The target was a terminase gpP N-terminus-related DNA-binding protein from Corynebacterium, or possibly one domain of it: MTKTVRELGYPGRWTLYKWLREPKTPPQPRKQAKTLTHYPYEVKLRAVELFHNGWRPADIAQECCLHTHASVYAWAQRYRKEGQWGLMSKKERAGHGRIPTKAALEKSLPDNPTQLKQQMATLLVEKAVLEKELEIIKKDVSVIPGQLSNKHKTDVVDALRSTFPLAMLLAASGLAASSFYYHLK

The starting design was a 65-residue minibinder: ARERERERIRERIERELARREREERRLFRRYRDNGGDGDSLVALILFLQDNKQFLRAARRFLAAI

The site centred on a target helix whose hydrophobic stripe, from Leu116 through Met120, Leu123 and Leu130 to Ile137, was bordered by charged residues such as Glu126, Lys127 and Glu133. The binder's second helix lay along this stripe, while its first also reached target Leu16, Trp19 and Leu20.

All structures here were predicted, and every outcome was computed from them rather than measured. Each mutant was made from, and compared with, the best design so far, called the reference.

## Mutant 1: two aromatic rings

Editing Leu41 to Phe and Ala58 to Tyr sent predicted affinity sharply down. In the reference, binder Leu41 had rested on target Leu116 and Met120, and binder Ala58 on target Leu134. The mutant could not be placed reliably on the target. Either ring may have crowded the paired helices, but their effects could not be separated. The starting design remained the reference.

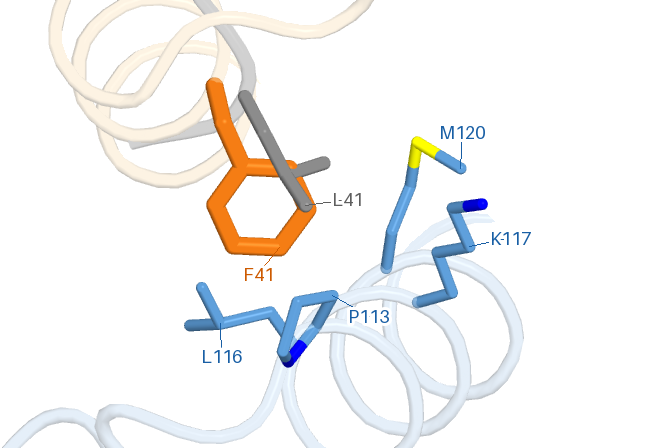
Leu41 to Phe, with the mutant laid onto the earlier pose, shows the old side chain in gray, the new in orange, and target Pro113, Leu116, Lys117 and Met120 in blue. Only one of the repeated predictions is pictured each time, with dashes for its possible hydrogen bonds; the discussion ignores those that don't recur across predictions.

## Mutant 2: two glutamines

With Gln49 to Met and Gln53 to Ser, binding was expected to be stronger than the reference's. Binder Met49 kept the glutamine's contact with target Leu123, plausibly offering it a better-matched, nonpolar partner. Binder Gln53 had only grazed target Arg13, whereas serine packed against that residue and hydrogen-bonded to its backbone. Binder Ala57 also gained contact with the same arginine. Both edits were carried forward.

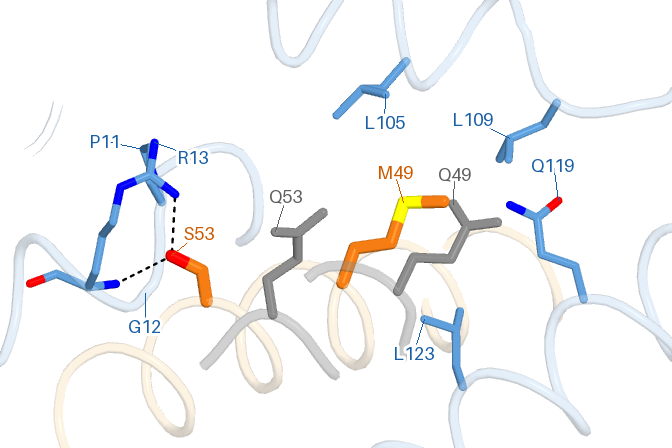
Gln49 to Met and Gln53 to Ser are shown with target residues including Arg13 and Leu123.

## Mutant 3: three rings and an isoleucine

In silico, affinity fell steeply after Tyr31 to Phe, Ile45 to Ser, Phe47 to Trp and Phe54 to Tyr. No dependable pose emerged. Binder Ile45 had sat among target Leu109, Leu116 and Met120, a greasy patch that a small, polar serine would probably cover poorly. Binder Phe54 had met target Gly12, Leu16 and Trp19, so its new hydroxyl was another suspect. The other two positions had made little or no steady contact.

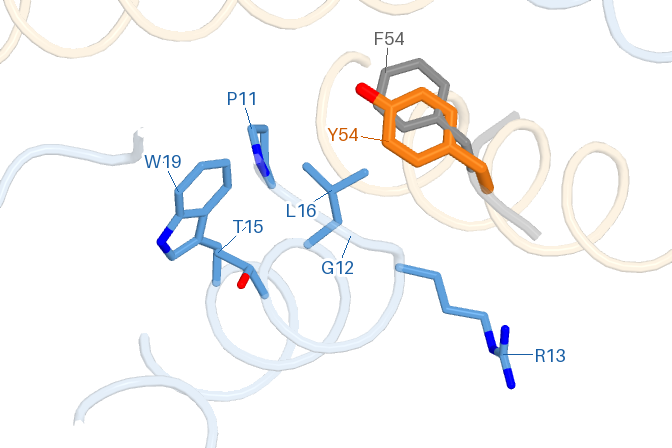
Phe54 to Tyr is shown with target residues including Gly12, Leu16 and Trp19.

## Mutant 4: changes of size

Predicted binding after Tyr31 to Phe, Leu44 to Ala, Leu48 to Phe and Ser53 to Met was far worse than the reference's. Again the complex could not be modelled with confidence. Binder Leu44 had covered target Met120, and binder Leu48 had fitted against target Leu123 and Leu124. Shrinking one while enlarging the other may have spoiled that fit. Methionine also lacked the hydroxyl with which binder Ser53 could bond to the target backbone.

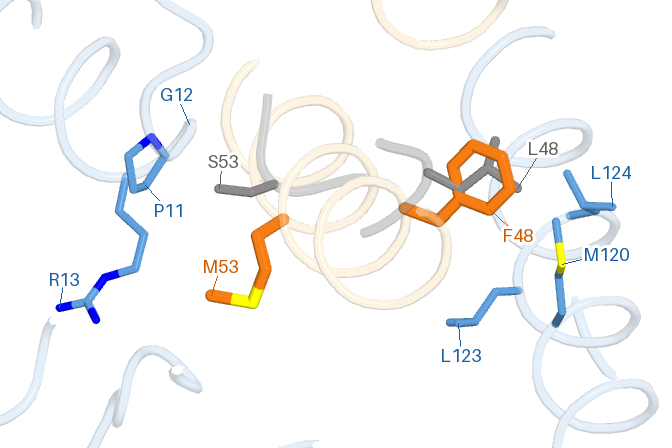
Leu48 to Phe and Ser53 to Met appear with target residues including Arg13, Leu123 and Leu124.

## Mutant 5: two acids and two leucines

Introducing Glu21 to Asp, Leu44 to Met, Leu46 to Phe and Asp50 to Phe greatly lowered predicted affinity. The shorter binder Asp21 lost the salt bridge to target Lys127 but stayed near the like charge of target Glu131. Binder Met44 still met target Met120, while binder Phe46 traded target Glu106 and Leu109 for Leu105.

Binder Asp50 had hydrogen-bonded to the backbone of target Gly12. In a shifted pose, its replacement lay against target Gln84, Trp85, Met88 and Ile99. These new contacts apparently did not repay the losses.

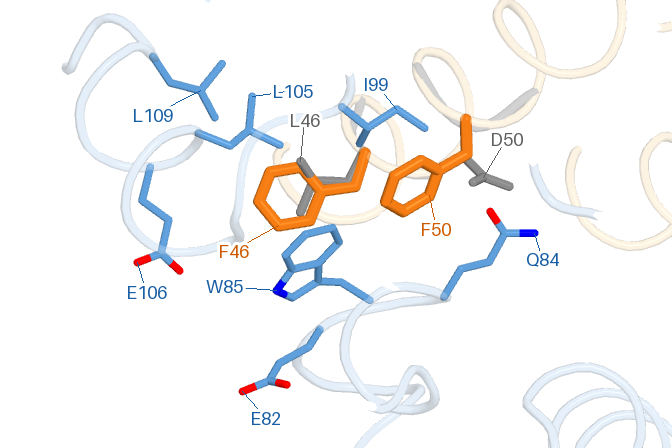
Leu46 to Phe and Asp50 to Phe, with the old binder laid onto the new pose, appear with target residues including Trp85, Ile99 and Leu105.

## Mutant 6: positions 20, 41 and 57

Arg20 to Tyr, Leu41 to Ala and Ala57 to Leu moved computed affinity down. Binder Ala41 still reached target Leu116 but no longer Met120, suggesting that it was too short to span both. Neither Tyr20 nor Leu57 of the binder found a steady partner. The pose shifted, and binder Asp50 and Ser53 lost their hydrogen bonds to the target backbone. Mutant 2 remained the reference.

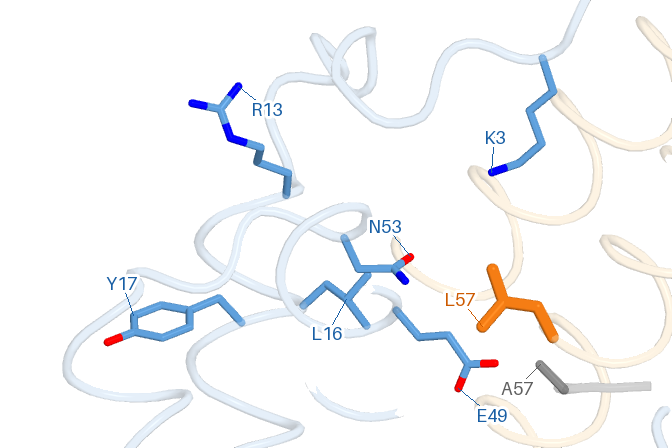
Ala57 to Leu is shown with target residues including Arg13, Leu16 and Tyr17.

## Mutant 7: redistributing charge

For Glu16 to Thr, Glu24 to Asp, Leu48 to Glu and Arg59 to Gln, binding was expected to be much weaker. Binder Glu48 gained a salt bridge to target Lys127, but placed a charge against target Met120 and Leu123, where shedding its water was probably costly. Binder Gln59 replaced a salt bridge to target Glu133 with a hydrogen bond. In the altered pose, binder Thr16 lost target Trp19, although binder Asp24 kept its bridge to target Lys127.

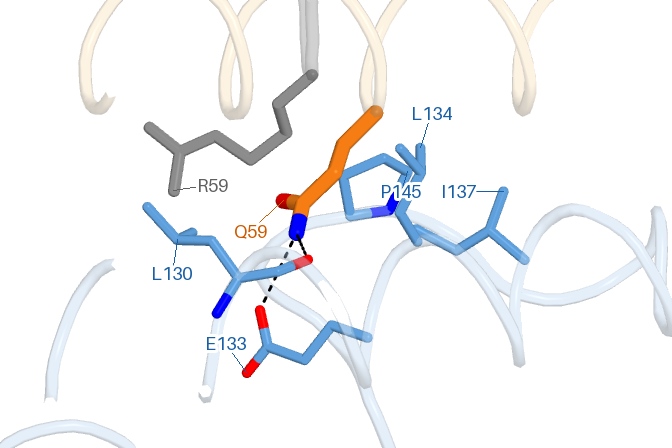
Arg59 to Gln is shown with target Leu130, Glu133, Leu134, Ile137 and Pro145.

## Mutant 8: both ends of the chain

Modelled affinity declined with Glu5 to Arg, Ala57 to Tyr, Arg59 to Leu and Leu62 to Gln. Binder Leu59 stayed on target Leu130 and Leu134 but lost target Ile137 and the salt bridge to target Glu133. Binder Gln62 set a polar side chain against target Leu134 and Ile137, possibly a poor match. The pose moved, pairing binder Arg5 with target Asp59 and binder Tyr57 with target Leu50 and Trp55.

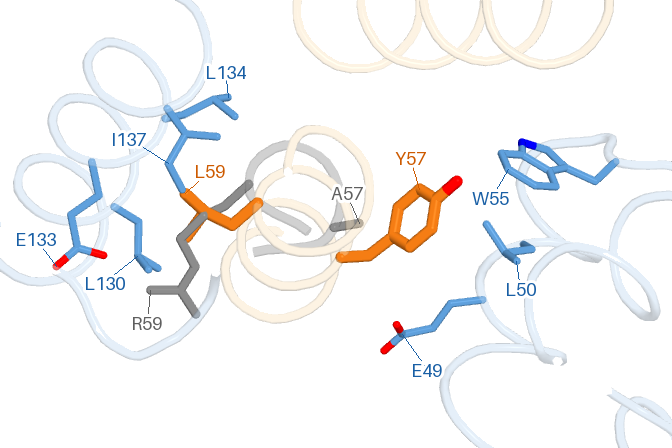
Arg59 to Leu and Ala57 to Tyr appear with target residues including Trp55, Glu133 and Leu134.

## Mutant 9: positions 5, 50, 53 and 61

After Glu5 to Ala, Asp50 to Gln, Ser53 to Ala and Phe61 to Arg, predicted binding was about level with the reference's. The pose nevertheless changed. Binder position 50 left target Pro11 and Gly12 for Ile99 and Lys102, and hydrogen-bonded to the backbone of target Pro100. Binder Ala53 followed it to that loop. Binder Arg61 lost the phenylalanine's contact with target Leu20, and binder Ala5 had no steady partner. Gains and losses seemed to cancel, and the edits were not kept.

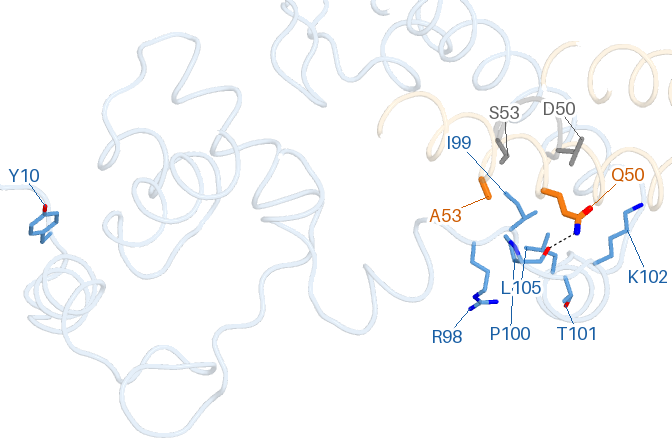
Asp50 to Gln and Ser53 to Ala appear with target residues including Ile99, Pro100 and Lys102.

## Mutant 10: along the second helix

Introducing Gly38 to Met, Phe47 to His, Asn51 to Phe and Arg59 to Met raised predicted affinity. Where glycine had made no steady contact, binder Met38 reached target Asp111, Pro113 and Leu116. Binder Met59 gave up a salt bridge but lay against target Glu133, Leu134, Ile137 and Pro145. Binder Phe51 leaned on target Lys127, which asparagine had only brushed, while binder His47 stayed out of steady contact.

Nonpolar coverage at both ends of the stripe was a plausible explanation, though no edit was isolated. All four entered the new reference.

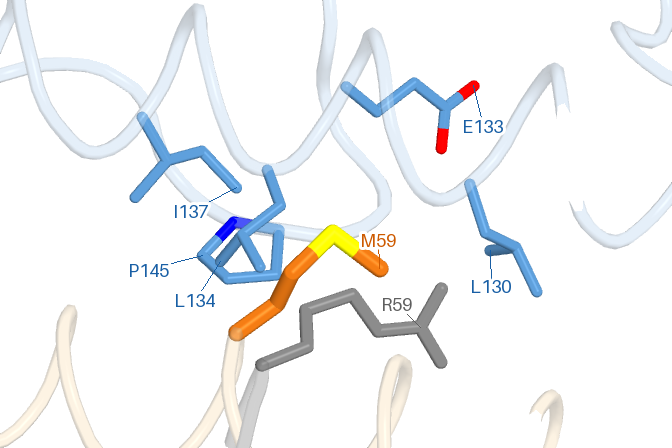
Arg59 to Met is shown with target Leu130, Glu133, Leu134, Ile137 and Pro145.

## Mutant 11: positions 51, 55 and 59

Phe51 back to Asn, Leu55 to Ile and Met59 to Leu sent computed affinity far down. Yet binder Asn51 still touched target Lys127, and binder Ile55 retained target Lys127, Leu130 and Glu131. Binder Leu59 exchanged target Ile137 for Leu130, and binder Ile45 lost target Leu123. These modest differences did not readily explain so large a fall.

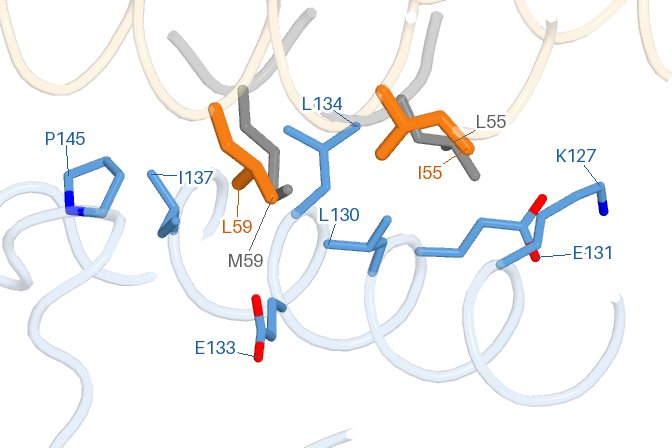
Met59 to Leu and Leu55 to Ile appear with target residues including Lys127, Leu130 and Ile137.

## Mutant 12: earlier edits recombined

With Asp50 to Gln, Ala57 to Leu and Phe61 to Arg, binding was expected to be stronger than the reference's. As in mutant 9, the pose shifted, and binder Gln50 met target Ile99 and Lys102 while bonding to the backbone of target Pro100. Binder position 57 left target Arg13 and Leu16 and only skimmed Gly97 and Ile99, while binder Arg61 had no steady partner.

Contacts with target Trp19 were lost, but binder Arg6, Leu48 and Met49 gained target Val141, Lys127 and Leu105, respectively. The benefit probably depended on context, since each edit had appeared before in a mutant that did not improve. All three were carried forward.

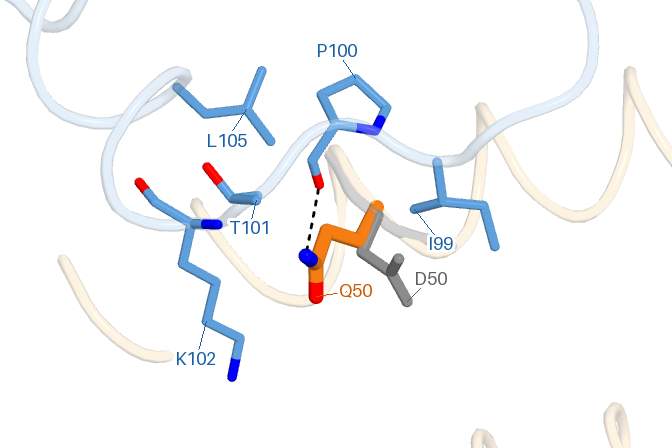
Asp50 to Gln, with the old binder laid onto the new pose, appears with target residues including Ile99, Pro100 and Lys102.

## Mutant 13: positions 28, 47, 50 and 59

In silico, affinity declined after Phe28 to Met, His47 to Phe, Gln50 to Asp and Met59 to Ile. Binder Asp50 held none of the glutamine's contacts, and binder Ile59 gained target Leu130 but lost Pro145. As the pose shifted, binder position 28 moved from target Thr15 to Leu124, and binder Met49 left target Leu105 and Leu109. A looser hold on both flanks of the stripe may have been responsible.

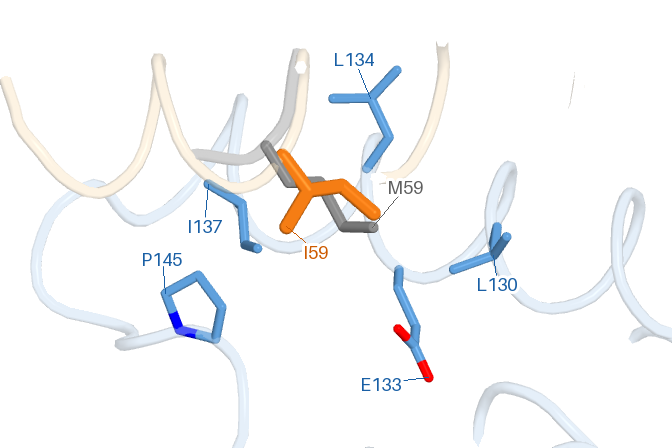
Met59 to Ile, with the old binder laid onto the new pose, appears with target residues including Leu130, Ile137 and Pro145.

## Mutant 14: positions 6, 24 and 44

Predicted binding after Arg6 to Tyr, Glu24 to Asp and Leu44 to Val was on par with the reference's. Binder Tyr6 kept target Val141 and added a hydrogen bond to the backbone of target Lys138. The shorter binder Asp24 lost its salt bridge to target Lys127, perhaps offsetting that gain, while binder Val44 still reached target Met120. The reference was unchanged.

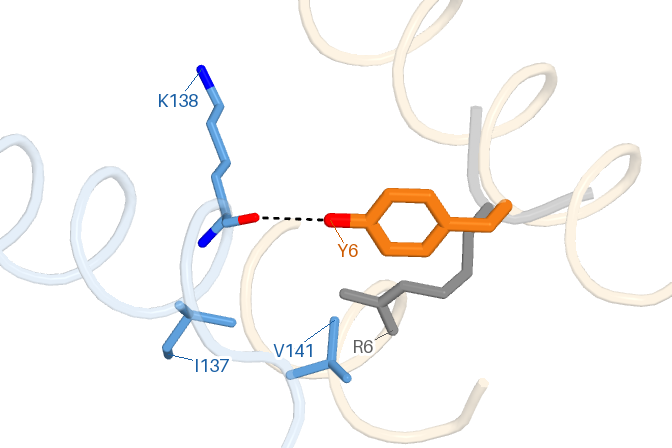
Arg6 to Tyr is shown with target Ile137, Lys138 and Val141.

## Mutant 15: three shorter side chains

Introducing Glu21 to Asp, Glu24 to Thr and Ile45 to Val left predicted affinity about the same. The salt bridge to target Lys127 passed from binder position 24 to position 21. Binder Val45 kept target Leu116 and Met120 and gained Gln119, but lost Leu109 and Leu123. A smaller side chain seemed tolerable here while it remained hydrophobic. These edits were not kept.

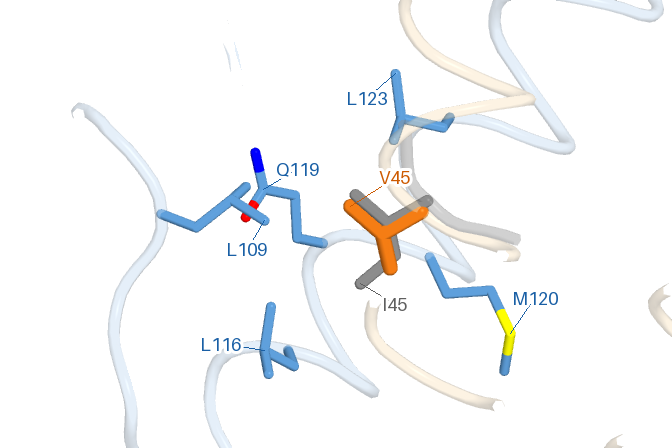
Ile45 to Val is shown with target Leu109, Leu116, Gln119, Met120 and Leu123.

## What the predictions favored

The best design was mutant 12, predicted to bind far better than the start: ARERERERIRERIERELARREREERRLFRRYRDNGGDMDSLVALILHLMQFKSFLRLAMRRLAAI

It carried Gly38 to Met, Phe47 to His, Gln49 to Met, Asp50 to Gln, Asn51 to Phe, Gln53 to Ser, Ala57 to Leu, Arg59 to Met and Phe61 to Arg, and its interface was modelled with confidence.

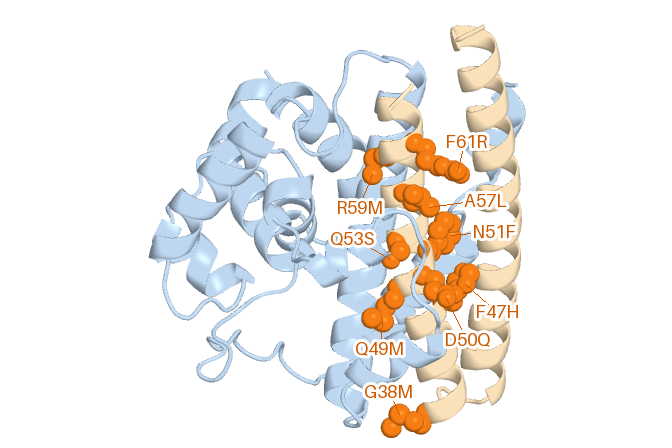
The whole final complex shows the target in pale blue and the binder in pale orange, with side chains that differ from the start as orange spheres.

The predictions favored a continuous nonpolar face against the target's stripe: leucines at binder positions 41, 48 and 55, medium-sized aliphatic residues at 44 and 45, and methionines at 38, 49 and 59. Binder Leu46 extended that face toward target Leu105 and Leu109, and binder Phe51 covered target Lys127. Polar groups suited the edges, where binder Gln50 bonded to the backbone of target Pro100, and binder Glu14, Glu24 and Lys52 paired with target Lys138, Lys127 and Glu126, respectively.

The predictions disfavored mutants with rings at binder positions 41, 46, 48 or 58, alanine at 41 or 44, or polar residues at 45 or 48. Even conservative replacements of binder Leu55 or Met59 accompanied weaker predicted binding. Because edits always came in groups, these warnings applied most firmly to the combinations tried.